# Reshaping a minibinder against PorD

A tyrosine on a short strand, able to offer both an aromatic face and a hydrogen-bonding hydroxyl, marks this site on pyruvate synthase subunit PorD from Pyrococcus horikoshii.

Target sequence: AESPFKADIERAQKELTEKMTPGAIAYIPGSSVINKTGSWRVFKPEFHKDKCVRCFLCYIYCPEPAIYLDEEGYPVFDYDYCKGCGICANECPTKAIEMVREVK

Starting minibinder, 90 residues: DKELRRMMIRLHFHHKKPFRDNMEKYFDVLMEIAKDMARARRLIKKESKESYEEARKIMRRMMIQLIELHKRYYGEDSPDVRELRRLLNQ

This is the structural model for those sequences.
Amino acid sequence: AESPFKADIERAQKELTEKMTPGAIAYIPGSSVINKTGSWRVFKPEFHKDKCVRCFLCYIYCPEPAIYLDEEGYPVFDYDYCKGCGICANECPTKAIEMVREVK
Amino acid sequence: DKELRRMMIRLHFHHKKPFRDNMEKYFDVLMEIAKDMARARRLIKKESKESYEEARKIMRRMMIQLIELHKRYYGEDSPDVRELRRLLNQ
Repeated sequence: AESPFKADIERAQKELTEKMTPGAIAYIPGSSVINKTGSWRVFKPEFHKDKCVRCFLCYIYCPEPAIYLDEEGYPVFDYDYCKGCGICANECPTKAIEMVREVK
Repeated sequence: DKELRRMMIRLHFHHKKPFRDNMEKYFDVLMEIAKDMARARRLIKKESKESYEEARKIMRRMMIQLIELHKRYYGEDSPDVRELRRLLNQ
């Protein structure tokens, strides 16, 4: 187990095959991020720069990672690798990141 | 390509650990590394021989900076320092 998130994802998948709701404790951080490509996601993070206070939490906690910092310290989302797990939106103290349904 | 992406992932984890633990201690260095990481990632996405070579140069500089940073945060015998040195010698 090289990735600390792989075991969490496998456990969540087992729990999802039981009597669990999609949004319950089966939502292990990064569960969708093991699924390879951005084409798998249903929701993507939408960044509102005007609300960002550059606390770096989203960058720190993105498990892929799919978030990088630009020259000014703002997050840049690499949607090629983002799996839509929602950790960044959940951790953002000012709600500068909103998970929105992706239209492809 | 895949090798560079794997290396970027390893460097990202070594970079964010000191951010998480105490970003104020060496904030300027942490931000310099973050900017270089973003630049290297953009270069890798260009997928040209020239951009790959430049990305490798940036990543090697980042490894050297991360080694020094980790020594100051966690000591000379940190497991992270050992891993970063191994990556640098590749």

That tyrosine is target Tyr68. Around it the target presents helical Tyr59 and Ile60, loop residues Phe56 and Pro65, and acidic Glu71, Asp78 and Asp80. The binder meets them with its first helix, where every swap lies unless noted. All structures and outcomes here come from computation, not experiment. Each trial modifies the best design so far, called the reference, and is compared with it.

## Trial 1: Pro18Ile, Asn22Ala, Arg41Glu

The Pro18Ile, Asn22Ala and Arg41Glu variant is predicted to engage the target more strongly than the start, and becomes the reference. Binder Arg41 lay against target Tyr68 and Asp78; glutamate hydrogen-bonds to the tyrosine but brings like charge near the aspartate. The other positions make no lasting contact, though removing proline may steady the helix. No swap can be credited alone.

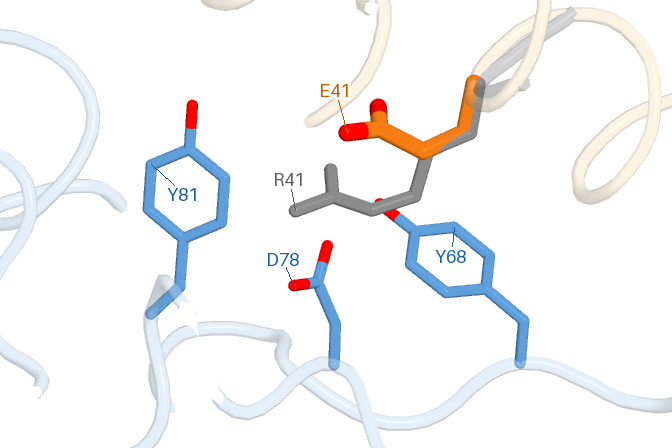
Arg41Glu, with the old side chain in gray overlaid on the new pose, the new one in orange, and target Tyr68, Asp78 and Tyr81 in blue. Here and below, any dashes link polar atoms that lie close in one sampled model; the discussion ignores those that don't recur across predictions.

## Trial 2: Met23His, Phe27Ser, Met37Leu

Together, Met23His, Phe27Ser and Met37Leu are predicted to weaken binding slightly, so the reference stays. Binder His23 keeps target Phe56 but loses target Ile9, while Ser27 gives up the ring's contact with Phe56. Binder Leu37 still meets target Tyr68. Thinner hydrophobic cover may explain the dip.

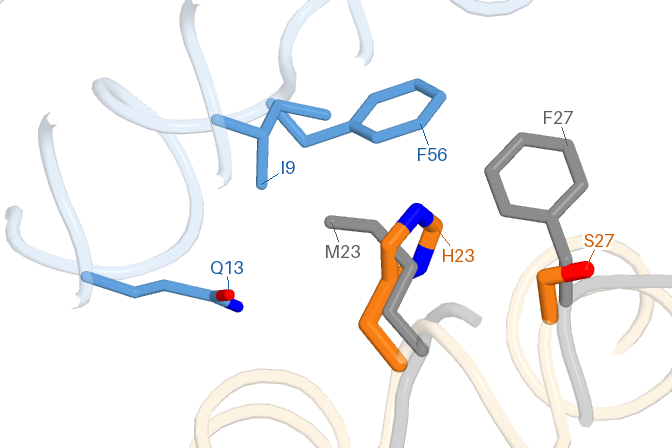
Met23His and Phe27Ser with target Ile9, Gln13 and Phe56.

## Trial 3: Lys2Glu, Lys45Leu

Introducing Lys2Glu and Lys45Leu impairs modelled binding, and neither is kept. In the reference, binder Lys2 only grazes the target, whereas Lys45 forms salt bridges with target Asp78 and Asp80. The variant cannot be placed reliably, but leucine's lack of charge is a plausible cause.

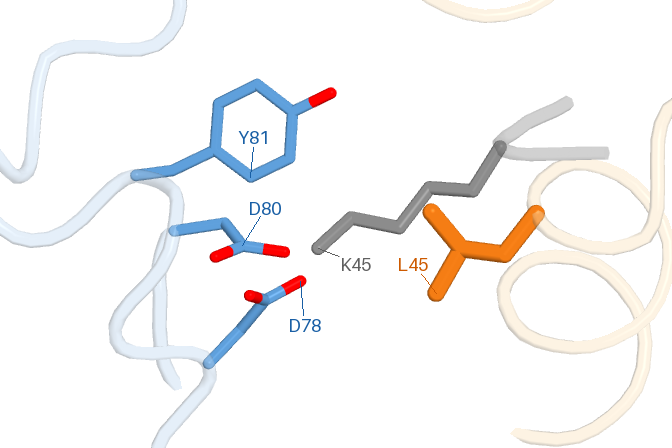
Lys45Leu with target Asp78, Asp80 and Tyr81.

## Trial 4: Phe19Leu, Lys45Arg

Computed affinity after Phe19Leu and Lys45Arg turns out far lower, and the reference stands. Binder Phe19 had nestled against target Phe56, Tyr59 and Leu69, a surface leucine may fill poorly. Arginine preserves the charge at binder position 45 but alters its geometry. Without a dependable pose, both remain suspects.

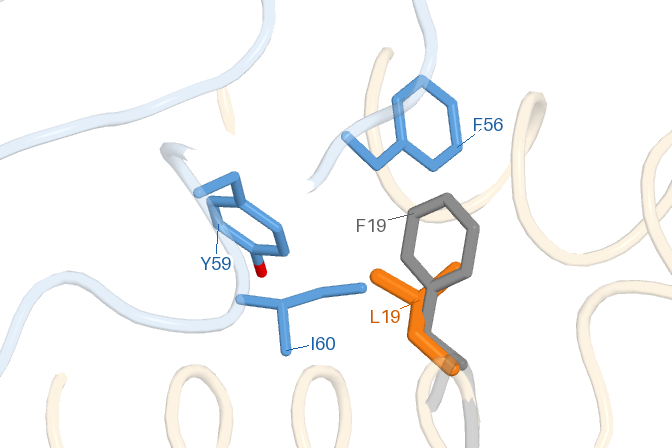
Phe19Leu with target Phe56, Tyr59 and Ile60.

## Trial 5: Arg5Val, Lys45Asn

Arg5Val with Lys45Asn greatly weakens predicted affinity and is dropped. Binder Arg5 had hydrogen-bonded to target Tyr68 and the Pro65 backbone, which valine's side chain cannot do. Neutral asparagine likewise cannot replace the lysine's salt bridges. Either loss could matter, though the new arrangement is uncertain.

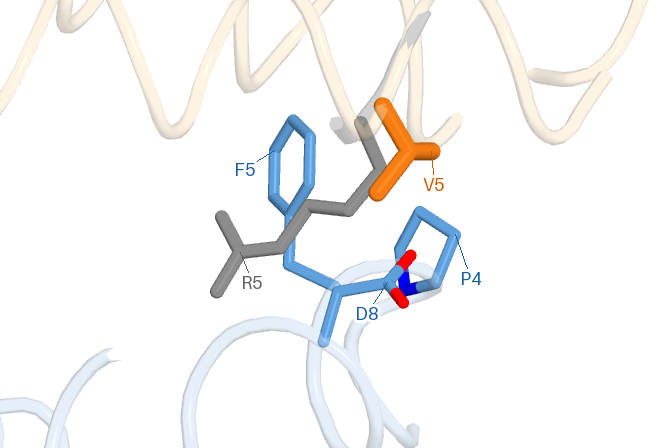
Arg5Val with target Pro4, Phe5 and Asp8.

## Trial 6: Phe13Leu, Phe19Leu

The Phe13Leu and Phe19Leu variant is expected to bind far less strongly than the reference, which stays. No trustworthy pose emerges. Binder Phe13 had merely brushed target Pro63, so suspicion falls on losing the well-packed ring at binder position 19, although that swap is not isolated.

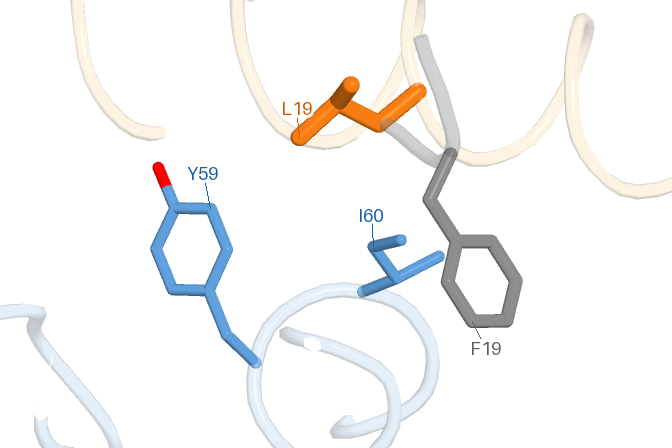
Phe19Leu with target Tyr59 and Ile60.

## Trial 7: Arg6Phe, His12Ile, Lys16Phe

Arg6Phe, His12Ile and Lys16Phe are predicted to weaken binding greatly and are discarded. Binder Arg6 was peripheral, but His12 rested on target Tyr59, Pro65 and Tyr68, and binder Lys16 hydrogen-bonded to the target backbone at Ile60 and Cys62. Phenylalanine's side chain cannot donate such bonds, a possible cost in a complex that remains unresolved.

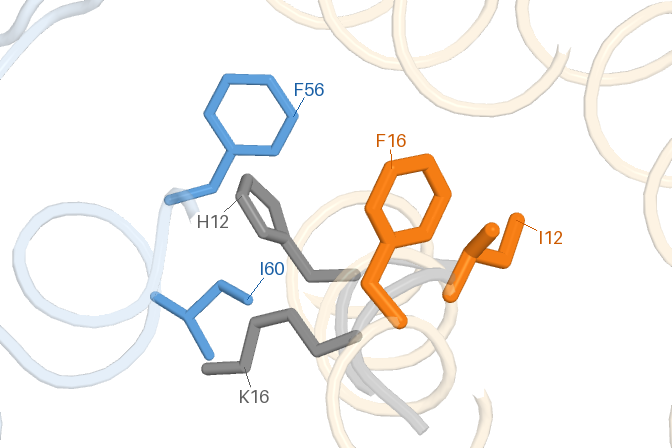
Lys16Phe and His12Ile with target Phe56 and Ile60.

## Trial 8: His15Phe, Met23Ile

In this binder, His15Phe and Met23Ile severely impair computed binding, so the reference holds. Binder His15 both touched and hydrogen-bonded to target Tyr59; phenylalanine offers a ring without the polar nitrogens. Branched isoleucine may also miss methionine's contacts with target Ile9 and Phe56. The pose is too doubtful to decide.

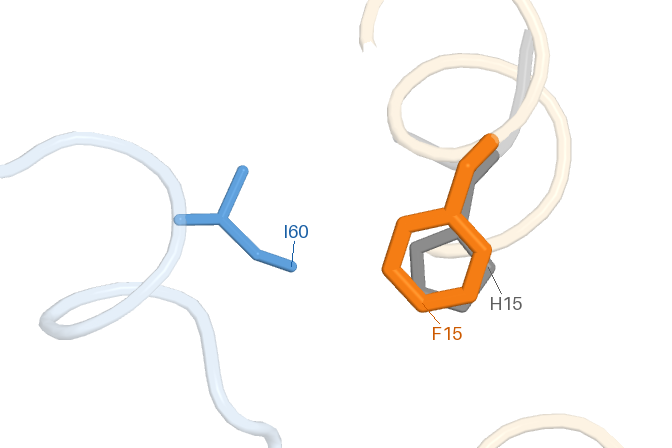
His15Phe with target Ile60.

## Trial 9: His12Ile, Met37Trp, Glu41Leu

Predicted affinity following His12Ile, Met37Trp and Glu41Leu is far lower, and none carries forward. All the replaced residues touched target Tyr68. Adding bulk while removing polar partners may spoil the fit around it, though no reliable structure confirms this.

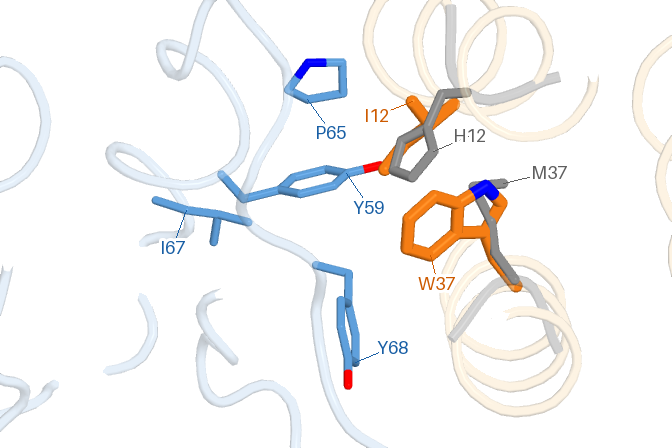
His12Ile and Met37Trp with target Tyr59, Pro65, Ile67 and Tyr68.

## Trial 10: Lys35Arg, Tyr52Leu

Lys35Arg with Tyr52Leu improves predicted affinity, giving a new reference. Binder Lys35 simply touched target Glu71; arginine adds a salt bridge, which may help. Position 52, on the binder's second helix, has no persistent contact either way. The pose also shifts: binder Arg5 moves its hydrogen bonding to target Tyr81, and binder Phe19 gains target Ile60, so the cause remains open.

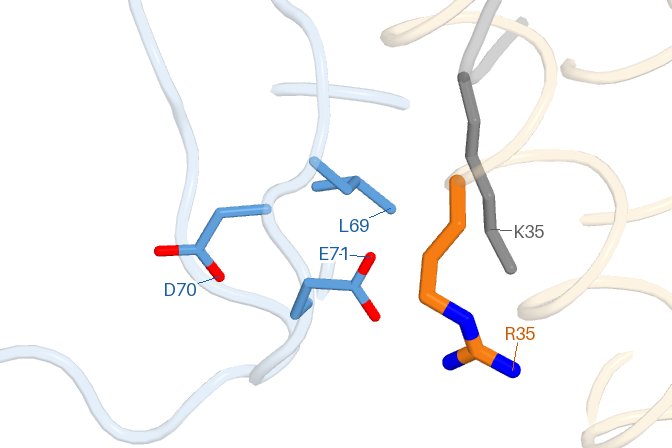
Lys35Arg with target Leu69, Asp70 and Glu71.

## Trial 11: Phe13Ile, Ala38Phe

The Phe13Ile and Ala38Phe variant is modelled to bind about as strongly as the reference, which is retained. Binder Ala38 touched only target Tyr68; phenylalanine also reaches Asp70 and Val76. Binder position 13 meanwhile loses target Pro63, and the pose moves. Gains and losses may cancel.

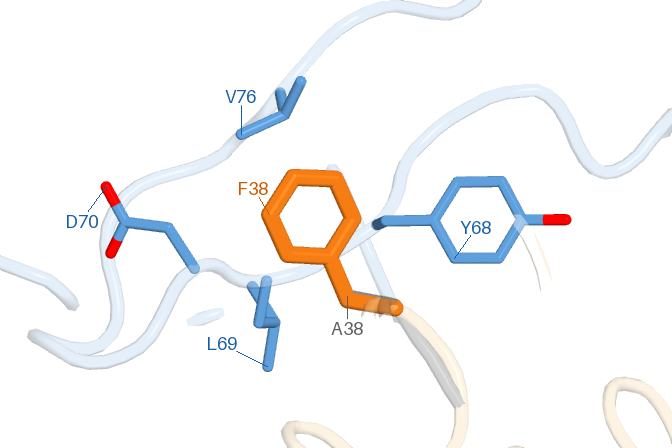
Ala38Phe with target Tyr68, Leu69, Asp70 and Val76.

## Trial 12: Ile9His, Val29Glu, Ala38Leu

Ile9His, Val29Glu and Ala38Leu are predicted to strengthen binding greatly, and all enter the reference. Binder position 9 leaves the target's own Ile9 for Pro65 and Tyr81. Binder Leu38 extends beyond target Tyr68 to Asp70 and Val76, while position 29 stays off the interface. In the shifted pose, binder His12 hydrogen-bonds to the target Ile67 backbone. Better packing at separate points along the helix may underlie the gain.

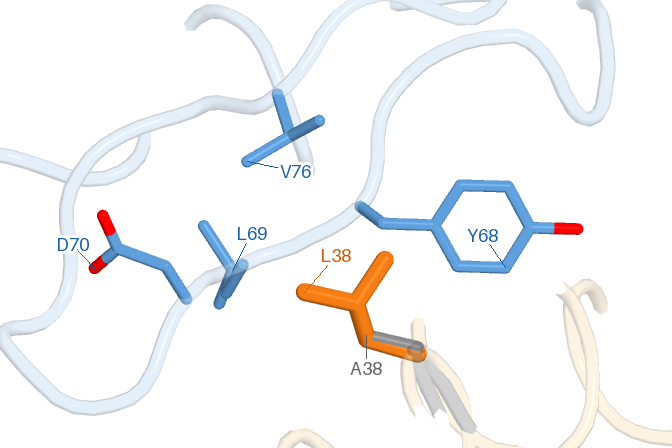
Ala38Leu with target Tyr68, Leu69, Asp70 and Val76.

## Trial 13: Phe19Met, Leu38Ala, Glu41Arg

Introducing Phe19Met, Leu38Ala and Glu41Arg slightly impairs modelled binding, leaving the reference in place. Methionine loses target Tyr59 and Leu69, and alanine loses target Asp70 and Val76. Arginine trades the hydrogen bond to target Tyr68 for a salt bridge with Asp78, perhaps cushioning those losses.

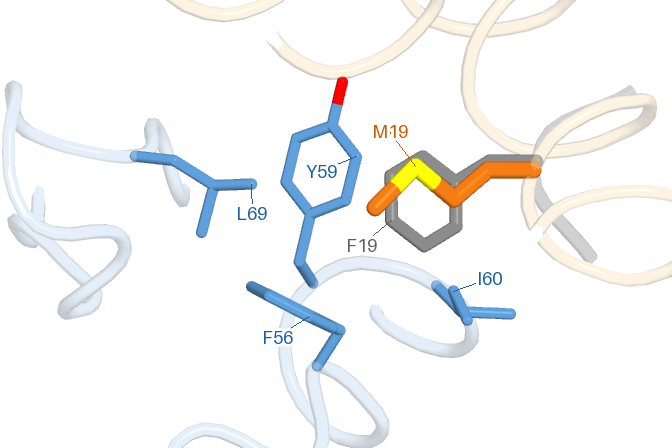
Phe19Met with target Phe56, Tyr59, Ile60 and Leu69.

## Trial 14: Arg20Asp, Ala34Phe, Glu41Tyr

Computed affinity after Arg20Asp, Ala34Phe and Glu41Tyr turns out far lower, and the set is dropped. The original residues met target Ile60, Leu69 and Tyr68, respectively. A ring may not fit where alanine sat, but the variant has no credible placement to check.

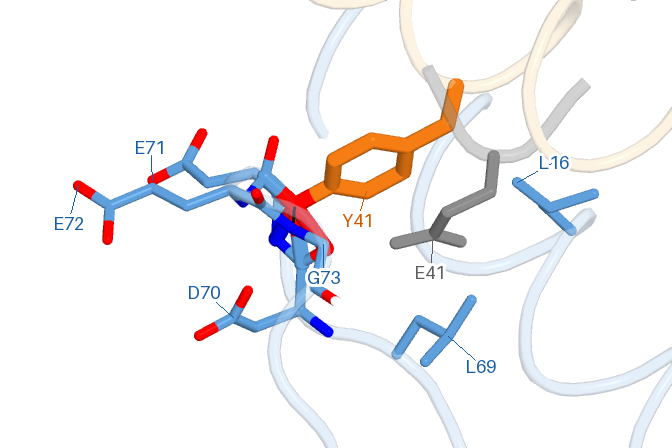
Glu41Tyr with target Leu16, Leu69, Asp70 and Glu71.

## Trial 15: His9Met, Lys16Arg, Met23Thr

Combining His9Met, Lys16Arg and Met23Thr sharply weakens predicted affinity, so the reference stays. Binder position 9 leaves target Pro65 and Tyr81 for Gly30 and Val33. Arginine bonds to the target backbone at Ile60 and Cys62 instead of Cys62 and Glu64, and threonine exchanges target Ala12 for Ile9 and Gln13. Binder Phe19 also loses target Tyr59 and Ile60, suggesting that the new contacts displace more useful ones.

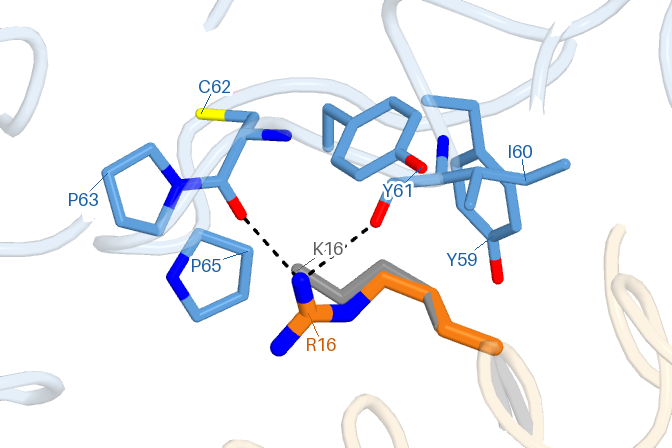
Lys16Arg with target Tyr59, Ile60, Cys62 and Pro65.

## Trial 16: His9Ile, Leu38Asn

The His9Ile and Leu38Asn variant is predicted to engage the target less strongly and is set aside. Isoleucine keeps target Pro65 but loses Tyr81, while asparagine retains only target Tyr68. The binder shifts, and its His12 loses the bond to the target Ile67 backbone. Reduced packing plausibly contributes.

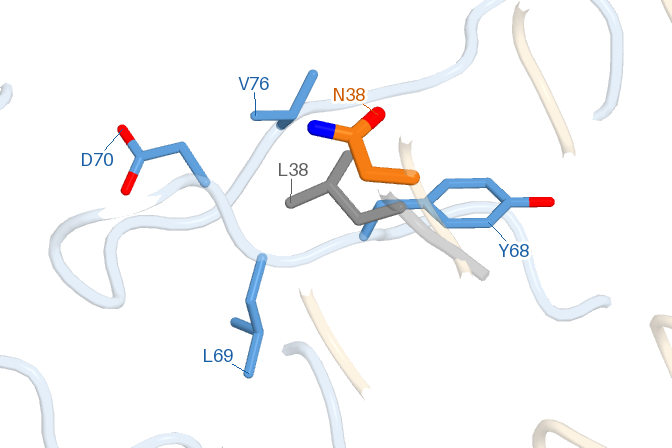
Leu38Asn with target Tyr68, Leu69, Asp70 and Val76.

## Trial 17: His9Lys, Lys16Met, Phe27Val

His9Lys, Lys16Met and Phe27Val are predicted to weaken binding and are not kept. Binder Lys9 gains a backbone bond at target Glu64 but loses Tyr81. Methionine adds packing yet forfeits the backbone bonds of binder Lys16, and valine no longer reaches target Phe56. The additions apparently fail to repay the losses.

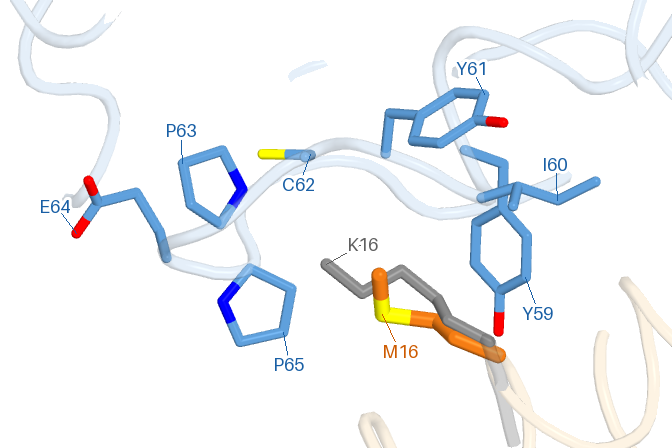
Lys16Met with target Tyr59, Ile60, Cys62, Glu64 and Pro65.

## Trial 18: Phe19Met, Phe27Tyr, Glu41Tyr

In this binder, Phe19Met, Phe27Tyr and Glu41Tyr impair computed binding, and the reference stands. Methionine loses target Leu69, while binder Tyr27 keeps target Phe56 but loses Phe5 and Ile9. Binder Tyr41 hydrogen-bonds to target Asp78 instead of Tyr68. The pose shifts, and poorer hydrophobic fit may outweigh relief of the charge repulsion.

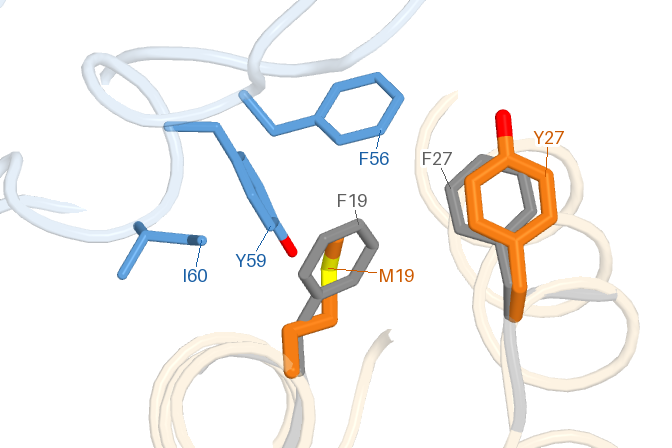
Phe19Met and Phe27Tyr with target Phe56, Tyr59 and Ile60.

## What PorD wants from a binder

The best design comes from trial 12 and carries Ile9His, Pro18Ile, Asn22Ala, Val29Glu, Lys35Arg, Ala38Leu, Arg41Glu and Tyr52Leu. Its predicted binding is far better than the start's, with moderate confidence in the interface.

Final sequence: DKELRRMMHRLHFHHKKIFRDAMEKYFDELMEIARDMLRAERLIKKESKESLEEARKIMRRMMIQLIELHKRYYGEDSPDVRELRRLLNQ

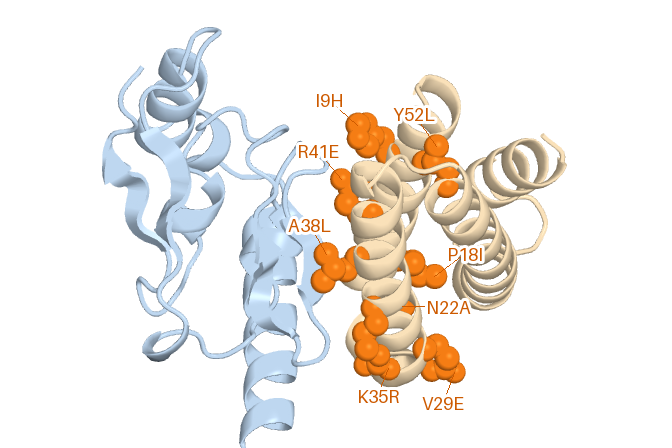
The final complex, with the target pale blue, the binder pale orange and side chains that differ from the start as orange spheres.

The predictions favor a helix with a hydrophobic middle: binder Phe19 against target Phe56, Tyr59, Ile60 and Leu69, binder Phe27 against target Phe5, Ile9 and Phe56, and binder Leu38 across target Tyr68, Asp70 and Val76.

They also favor polar rings, with binder His9 on target Pro65 and Tyr81, and binder His12 and His15 hydrogen-bonding to the target's Ile67 backbone and Tyr59, respectively. Positive side chains suit binder position 5 (arginine by target Tyr81), position 16 (lysine at the target's loop backbone), position 35 (arginine by target Glu71) and position 45 (lysine with target Asp78 and Asp80).

Because the swaps come in groups, each preference is an inference. On that footing, the predictions argue against neutralizing binder Lys45, replacing Phe19 or Phe27, and exchanging the interface histidines or Lys16 for purely hydrophobic side chains.